The surface this antibody fragment covers is a helix, the loop that follows it and the start of a second helix. It belongs to a helix-hairpin-helix DNA-binding motif class 1 domain-containing protein from Pseudomonadaceae.

Target sequence: MRFIWIVTLLVLLSPWASACETDRGSAAKVISSLEQASLNINVADVTALQRLRGIGAVKAQAIVEHRQTHGAFASVDELLEVKGIGKALLQRNRTLLTVD

Starting Fv: VH: QVQLVQSGAEVKKPGASVKVSCKASGYTFTVYGIHWVRQAPGQGLEWMGYIYTSQGTASYHQNFKDRVTMTRDTSISTAYMELSRLRSDDTAVYYCARVSQSKPGVKGFGIWGQGTTVTVSS VL: DIVMSQSPSSLSASVGDRVTITCKSSQSLLSSYAGRNYLAWYQQKPGKSPKLLIYWASSLASGVPDRFSGSGSGTDFTLTISSLQPEDFATYYCQQRSGYWTFGQGTKLEIK

Folding the sequences together gives this model.
């Protein structure tokens, strides 16, 4: 009588593992997409700005200092006013950036 | 809505210090710097300095460099201006101001505190 | 410091008048990129905080009526009110934003 229940328990665990893995993968994809969809240069900190291509600590700091002292960026193109940010660097990142 | 609310009026004697507070609300405090501007009775606007709210470092106009200290507390979204060794000609309204307006992209000092009157008299 | 000089120091005008106020800087305010002038105009009424009118010499701030306009470049700038309204009687300040944010001495615009 005690040995019959062990076989039934093993069969029920297999479907559970597959469902959890599928659910977890979809959630991670959605979160990753939302986090990388756009970066608001008027609120992003130095750490967040360094996720941009060709933007290290020095350039990220220059972006923050410019908006702190001169005011919020009116457009993404205003980044050209920031020392060390040229047209090529801006173009590489343009689709990742917003001001609002 | 974006606001800067300053501490109340102060009456001081010559040689004392005053510390004016400026509490920010309606935005992420560390995104924009805070500037300080004063206006003596019947006179124009005089820029005193600013603070980087993100790092807590400040830059002062030469006229105030020896007597002013600007600080902030990010936990309560508040900037401070302290002026020491007060003289009668420090009698003025002291303003805090933020760059831009409620909407981003506007330049200049778009958001102002209500002002703090400091009177220095013997 | 960049010195900002306003002219005139005071001005009397009537409702409906066209008014011009000038501002001169001791150094060029023209940006090396994009041809922007780091010049702002403010309005201040007695007992009130200043209000931003114009930035980049000619751009209107939010909520500012289009009777206000700014012009000029480099060292010479003008604020124009095309048709003066009763609420426009105030003191006007220019401000350079190129470094140390210095103000002009102000122009008081009075009724008459």
């Amino acid at each position: 009588m005690r040995f019959i229940w062990i076989v039934t328990l093993l069969v029920l665990l297999s479907p559970w593992a597959s469902a959890c893995e599928t659910d977890r993968g979809s959630a991670a994809k959605v979160i990753s997409s939302l986090e990388q969809a756009s970066l608001n240069i008027n609120v992003a900190d130095v750490t967040a700005l360094q996720r941009l291509r060709g933007i290290g600590a020095v350039k990220a700091q220059a972006i923050v200092e410019h908006r702190q002292t001169h005011g919020a960026f009116a457009s993404v193109d205003e980044l050209l006013e920031v020392k060390g940010i040229g047209k090529a660097l801006l173009q590489r990142n343009r689709t990742l950036l917003t001001v609002d | 809505q974006v606001q800067l609310v300053q501490s109340g009026a102060e009456v001081k004697k010559p040689g004392a210090s005053v510390k004016v507070s400026c509490k920010a609300s309606g935005y992420t405090f560390t995104v924009y710097g805070i500037h300080w501007v004063r206006q003596a009775p019947g006179q124009g606007l005089e820029w005193m300095g600013y603070i980087y709210t993100s790092q807590g470092t400040a830059s002062y106009h030469q006229n105030f460099k020896d007597r002013v200290t600007m600080t902030r507390d990010t936990s309560i979204s508040t900037a401070y201006m302290e002026l020491s060794r007060l003289r009668s000609d420090d009698t003025a309204v002291y303003y805090c101001a933020r760059v831009s307006q409620s909407k981003p992209g506007v330049k200049g000092f778009g958001i102002w505190g209500q002002g703090t009157t400091v009177t220095v008299s013997s | 410091d960049i010195v900002m000089s306003q002219s005139p120091s005071s001005l009397s005008a009537s409702v409906g008048d066209r008014v011009t106020i000038t501002c001169k800087s001791s150094q060029s305010l023209l940006s090396s990129y994009a041809g922007r002038n780091y010049l702002a105009w403010y309005q201040q009424k007695p007992g009130k905080s200043p209000k931003l009118l114009i930035y980049w010499a000619s751009s209107l701030a939010s909520g500012v009526p289009d009777r206000f306009s700014g012009s000029g470049s480099g060292t010479d700038f003008t604020l124009t009110i095309s048709s003066l309204q009763p609420e426009d009687f105030a003191t006007y300040y220019c401000q350079q934003r190129s470094g140390y944010w210095t103000f002009g001495q102000g122009t008081k615009l009075e009724i008459k």

All structures and binding effects here are computed estimates that experiments would have to confirm. Numbering is sequential along each chain. Binder residues are marked heavy or light, and unmarked residues belong to the target.

At the start, the first two heavy loops meet the helix from Q61 to T69, heavy CDR-H3 lies over H70, G71 and A72, and the light chain reaches the acidic E78 and E81. Each round makes substitutions in the parent sequence, the best design so far, and is compared with it.

Introduced into the parent sequence, heavy G33->L produces a large loss in predicted binding. This CDR-H1 glycine uses its backbone to hydrogen-bond with both the backbone and side chain of Q68. The variant has no reliable pose, but such a close approach probably leaves no room for leucine.

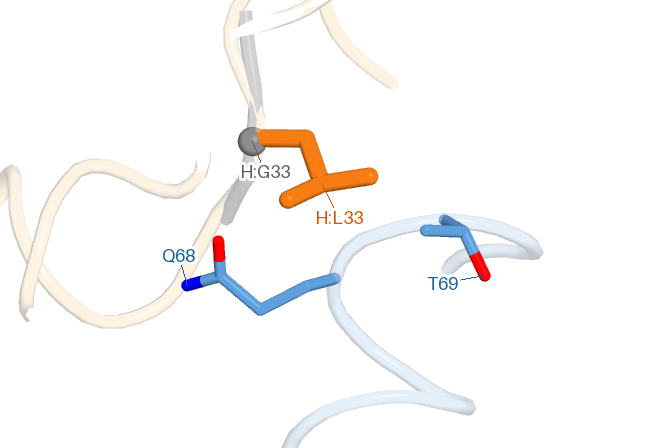
Heavy G33->L laid onto the parent's pose near Q68 and T69, with the old side chain gray, the new one orange and target residues blue. Throughout, dashed lines are the polar contacts of just the one model drawn; the discussion ignores those that don't recur across predictions.

The flag on heavy G108->Y is a predicted loss of affinity. The glycine, in CDR-H3, only grazes H70, and the tyrosine variant cannot be placed with confidence. The loop may need glycine's small size or flexibility here.

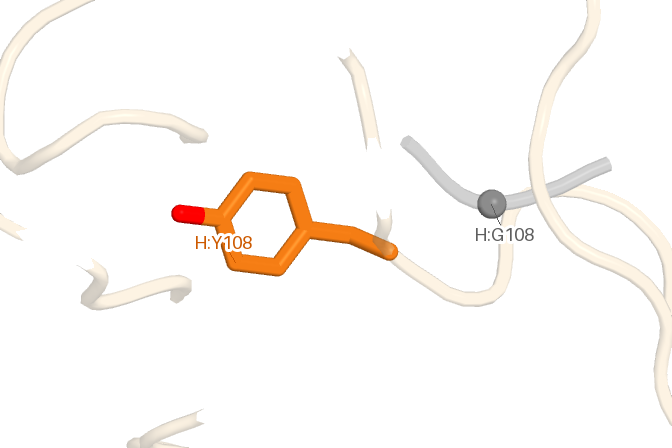
Heavy G108->Y, with no target residue close enough to draw.

For heavy G33->Y, modelled binding worsens sharply. Glycine's backbone bonds to Q68 give way to an uncertain pose. With aromatic and aliphatic side chains both faring badly, bulk is the likely problem.

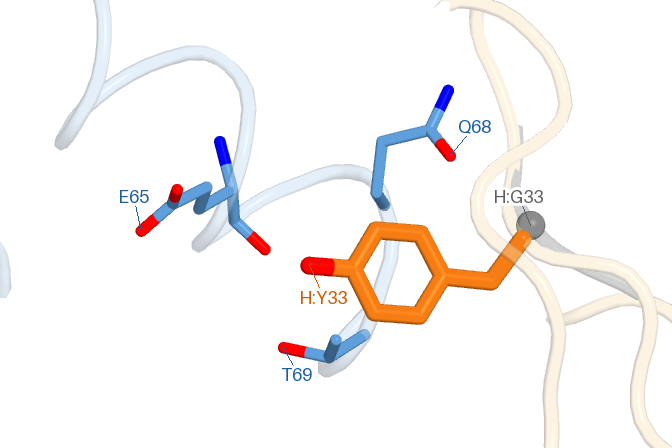
Heavy G33->Y laid onto the parent's pose beside E65, Q68 and T69.

Putting heavy P104->M into the parent sequence produces a large computed loss in binding. The proline makes only glancing contact with A72, and the variant has no dependable pose, so contacts do not explain the drop. Proline restricts the backbone and may hold CDR-H3 in shape.

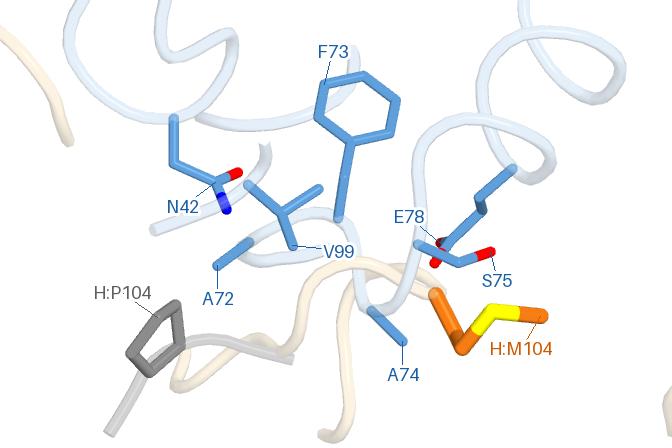
Heavy P104->M laid onto the parent's pose near N42, A72, F73, A74 and E78.

Heavy K107->G registers as a predicted affinity loss. This CDR-H3 lysine hydrogen-bonds to the backbone of G71 and A72 and forms a salt bridge with E78. Glycine offers neither the reach nor the charge, a plausible cause, though the variant's pose is unresolved.

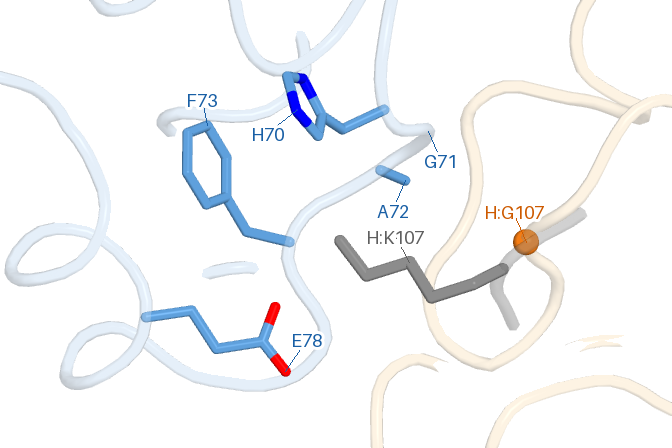
Heavy K107->G beside H70, G71, A72, F73 and E78.

With heavy Y32->E + heavy K107->T, modelled binding worsens. In the parent, the CDR-H1 tyrosine rests on A72 while the lysine ties the target's loop to E78. No trustworthy pose emerges. A more negative binder may suit this acidic surface poorly, but neither substitution can be blamed alone.

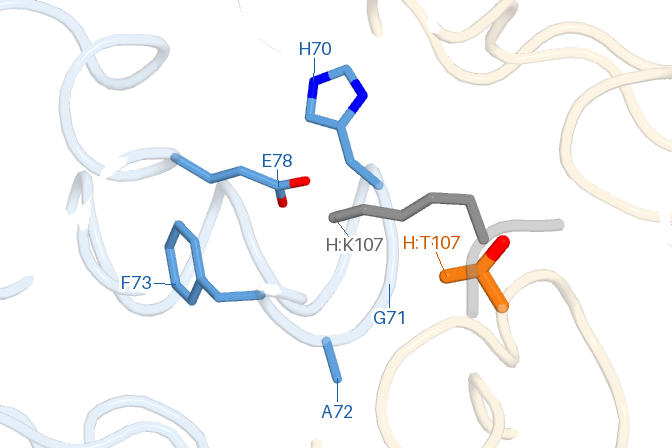
Heavy K107->T beside H70, G71, A72, F73 and E78.

Introduced into the parent sequence, light Y33->R produces no net change in predicted binding. The CDR-L1 tyrosine lies against L80, whereas arginine hydrogen-bonds to the backbone of L80, E81, V82 and I85. Light S31 meanwhile loses its bond to E81, so gains and losses may cancel.

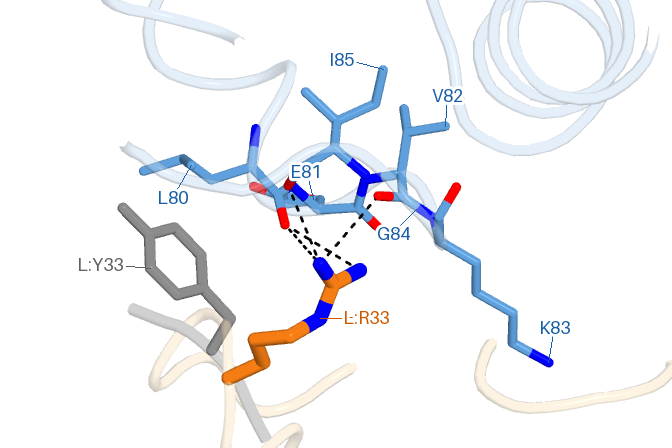
Light Y33->R along the target stretch from L80 to I85.

The flag on heavy G33->Y + heavy Y52->G is a large predicted affinity loss. The pair adds bulk against Q68 and removes the CDR-H2 ring that covers E65, Q68 and T69, leaving no credible pose. Clearing space nearby does not appear to rescue tyrosine at heavy position 33.

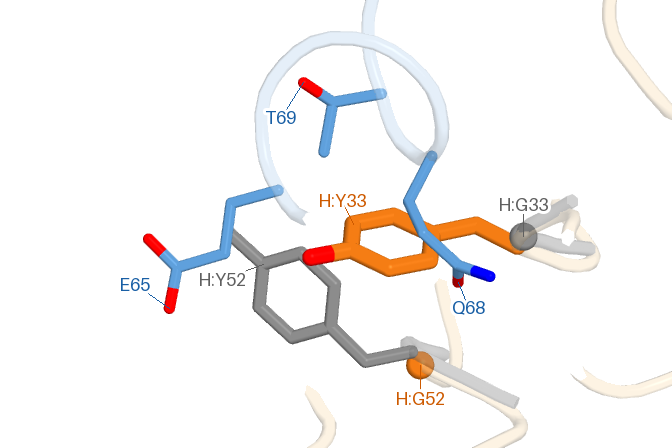
Heavy G33->Y + heavy Y52->G laid onto the parent's pose at E65, Q68 and T69.

For heavy V31->N + heavy S100->T, computed binding holds. Heavy position 31 loses its backbone bond to Q68, and heavy position 100 its bond to the backbone of A72. Heavy Y32 also leaves A72, while heavy G33 and heavy T53 give up some bonding to Q68. The contacts do not explain why this costs so little.

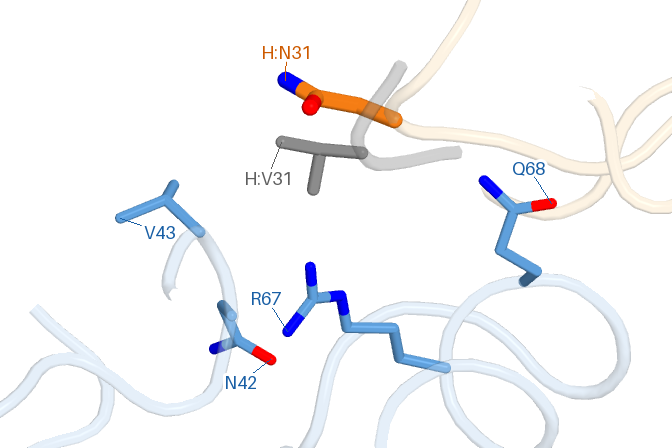
Heavy V31->N near N42, V43, R67 and Q68.

Placing light S31->A in the parent sequence leaves predicted binding about the same. Serine hydrogen-bonds to E81, which alanine merely brushes. The bond may be worth little because water can satisfy the same groups.

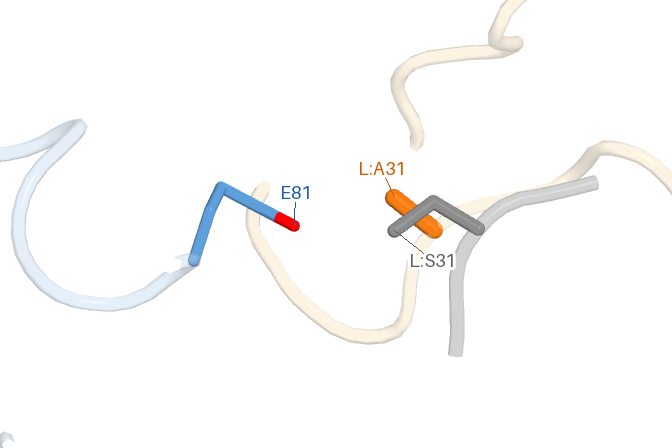
Light S31->A next to E81.

Light W56->H + light R97->H registers as roughly neutral for predicted affinity. The CDR-L2 tryptophan's packing on E78 and the CDR-L3 arginine's bond to the H70 backbone are replaced by faint contacts with E81 and H70. Light S31 also lets go of E81. These interactions seem dispensable, unless the substitutions offset each other.

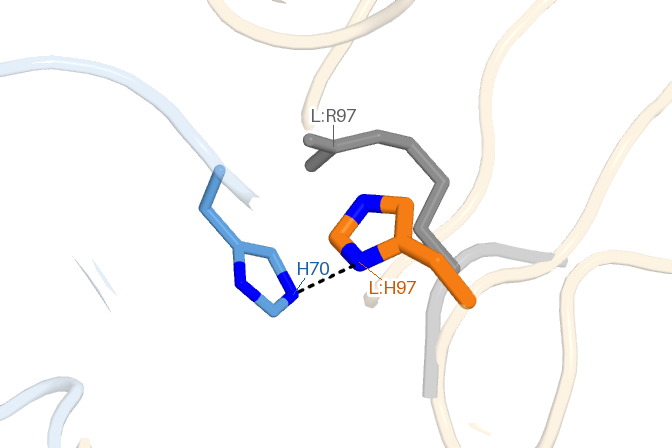
Light R97->H near H70, with the old binder laid onto the new pose.

With heavy G105->Y + heavy K107->Y, modelled binding holds. The pose shifts: heavy Y105 settles against N42 and A72, where glycine had little contact, and the lysine's bonds disappear. Heavy V106 engages G71 and the A72 backbone, and light R97 takes over the salt bridge to E78. These gains may compensate for the lysine and for contacts that heavy Y32, heavy G33 and heavy Y52 lose. The starting design remains the parent sequence.

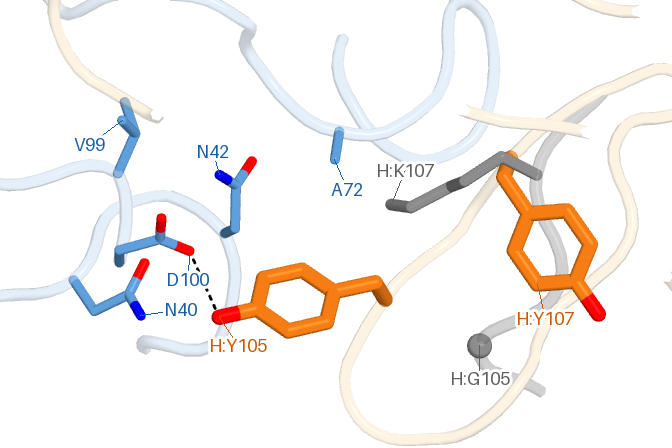
Heavy G105->Y + heavy K107->Y near N40, N42 and A72, with the old binder laid onto the new pose.

Introduced into the parent sequence, light R97->S produces a gain in predicted binding and is carried forward. Arginine reaches the H70 backbone with its side chain, while serine bonds to H70 through its own backbone. Light Y33 moves from L80 onto D77 and E78 and hydrogen-bonds to S75, as light W56 leaves E78. The smaller residue may let the light chain seat better.

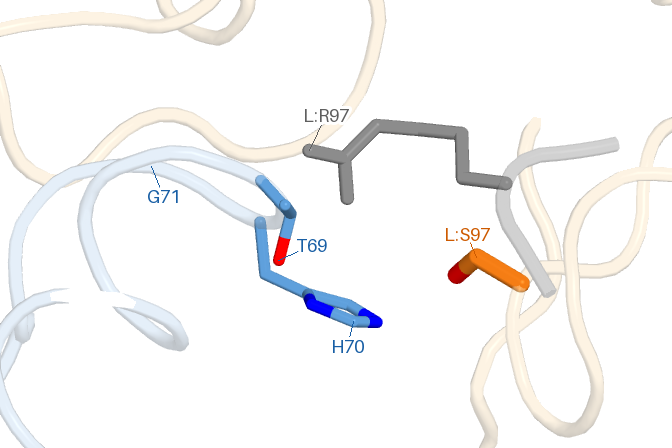
Light R97->S beside T69, H70 and G71.

The flag on heavy V99->Q is a predicted loss of affinity. Glutamine keeps this CDR-H3 valine's contacts with T69, H70 and G71 and adds a hydrogen bond to the T69 backbone, while heavy G33 loses its bond to the Q68 side chain. Burying a polar amide may cost more than the new bond returns.

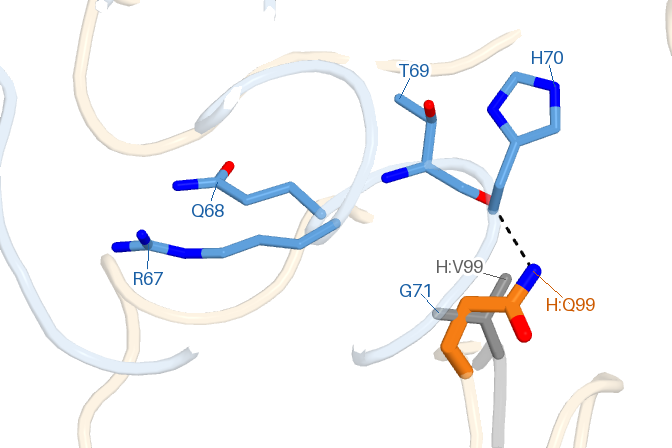
Heavy V99->Q against the target stretch from R67 to G71.

For heavy I51->T, computed binding holds, and the parent sequence stays. Both residues sit at the very edge of contact with Q68, so the target probably senses little of this CDR-H2 change.

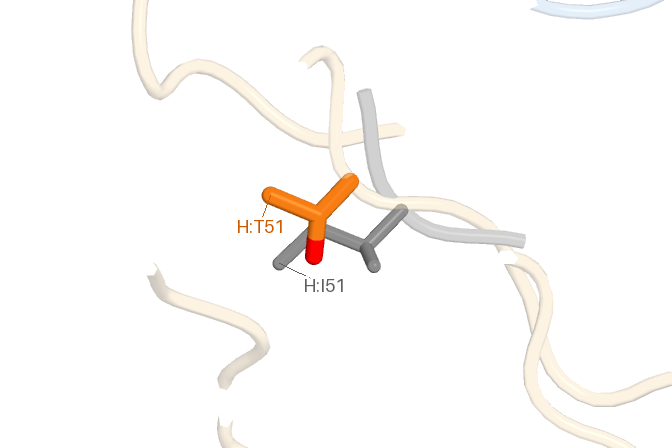
Heavy I51->T, with no target residue near enough to show.

Adding heavy Y52->L to the parent sequence produces a large gain in predicted binding, and it is kept. In this parent, tyrosine hydrogen-bonds to Q61 and spreads across Q61, V64, E65 and Q68. Leucine touches only E65 and Q68, and heavy H35 now meets T69. A compact hydrophobic side chain may fit the helix more snugly, outweighing the lost contacts of heavy G33 with the Q68 side chain and light W56 with A74.

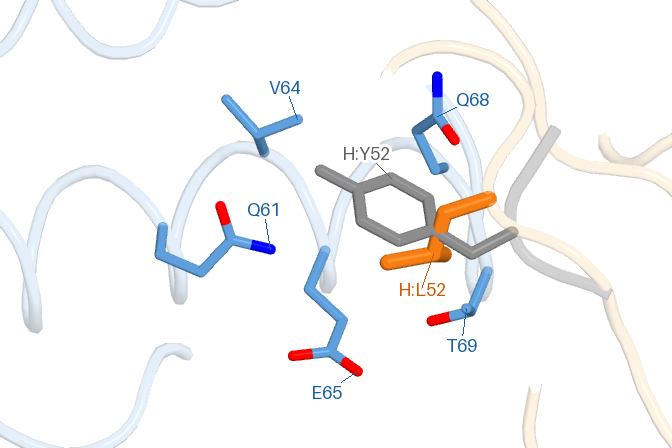
Heavy Y52->L facing Q61, V64, E65, Q68 and T69.

Heavy Q55->M registers as no real change in predicted affinity and is not kept. This CDR-H2 position trades a hydrogen bond to Q61 for nonpolar contact with V64, apparently an even exchange.

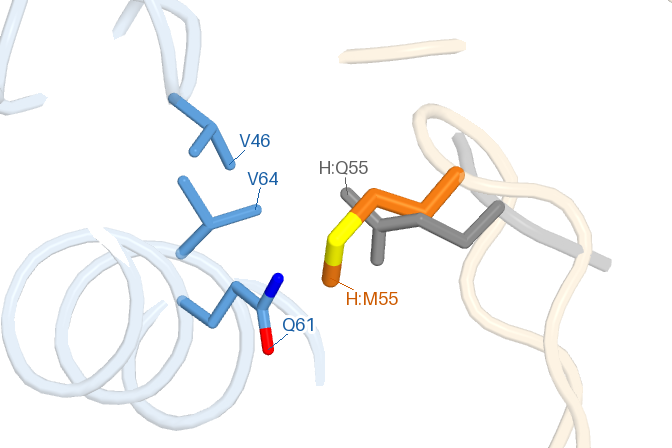
Heavy Q55->M near V46, Q61 and V64.

With heavy V31->R + light S31->A, modelled binding improves, and both are kept. Valine's backbone bond to Q68 gives way to arginine lying against V43, presumably helped by its length. Alanine drops serine's bond to E81, but the light S32 backbone picks that residue up. Light W56 regains A74, and heavy Q55 releases Q61. The alanine alone is neutral in an earlier parent, which hints at a role for arginine, though arginine is never tested alone.

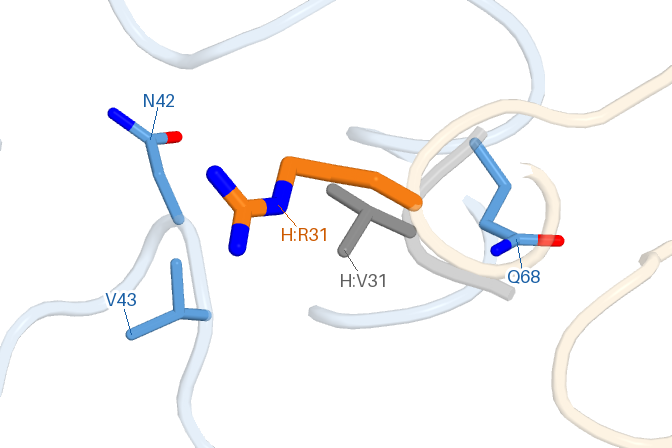
Heavy V31->R near N42, V43 and Q68.

The best design overall carries heavy V31->R + heavy Y52->L + light S31->A + light R97->S. Its predicted binding is far better than the start's, and its interface is modelled with confidence.

Final Fv: VH: QVQLVQSGAEVKKPGASVKVSCKASGYTFTRYGIHWVRQAPGQGLEWMGYILTSQGTASYHQNFKDRVTMTRDTSISTAYMELSRLRSDDTAVYYCARVSQSKPGVKGFGIWGQGTTVTVSS VL: DIVMSQSPSSLSASVGDRVTITCKSSQSLLASYAGRNYLAWYQQKPGKSPKLLIYWASSLASGVPDRFSGSGSGTDFTLTISSLQPEDFATYYCQQSSGYWTFGQGTKLEIK

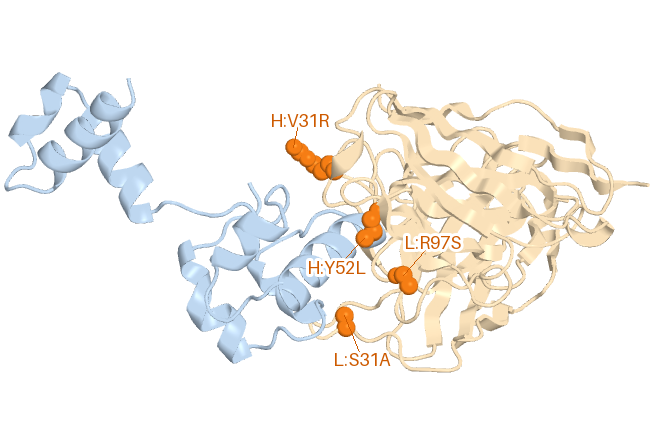
The whole final complex, with the target pale blue, the binder pale orange and side chains that differ from the start as orange spheres.

The predictions favor a close fit around the target's Q68, T69 and H70. That means glycine at heavy 33 for a backbone approach, leucine over tyrosine at heavy 52, nonpolar valine at heavy 99 and a small serine at light 97. Heavy H35, heavy Y50 and light W101 surround T69 in the model, although none is varied.

Further along, the models favor lysine at heavy 107 to link the backbone of G71 and A72 with E78. Its removal is tolerated only alongside a second substitution and a shifted pose. Aromatic light Y33, light Y38 and light W56 cover the acidic helix, a region that accepts some change. At the edges, arginine at heavy 31 is favored together with alanine at light 31.

The predictions argue against bulk at heavy 33 or heavy 108, methionine in place of heavy P104, and a polar amide at heavy 99. On this surface, a side chain's fit appears to be a better guide to expected binding than the hydrogen bonds it adds.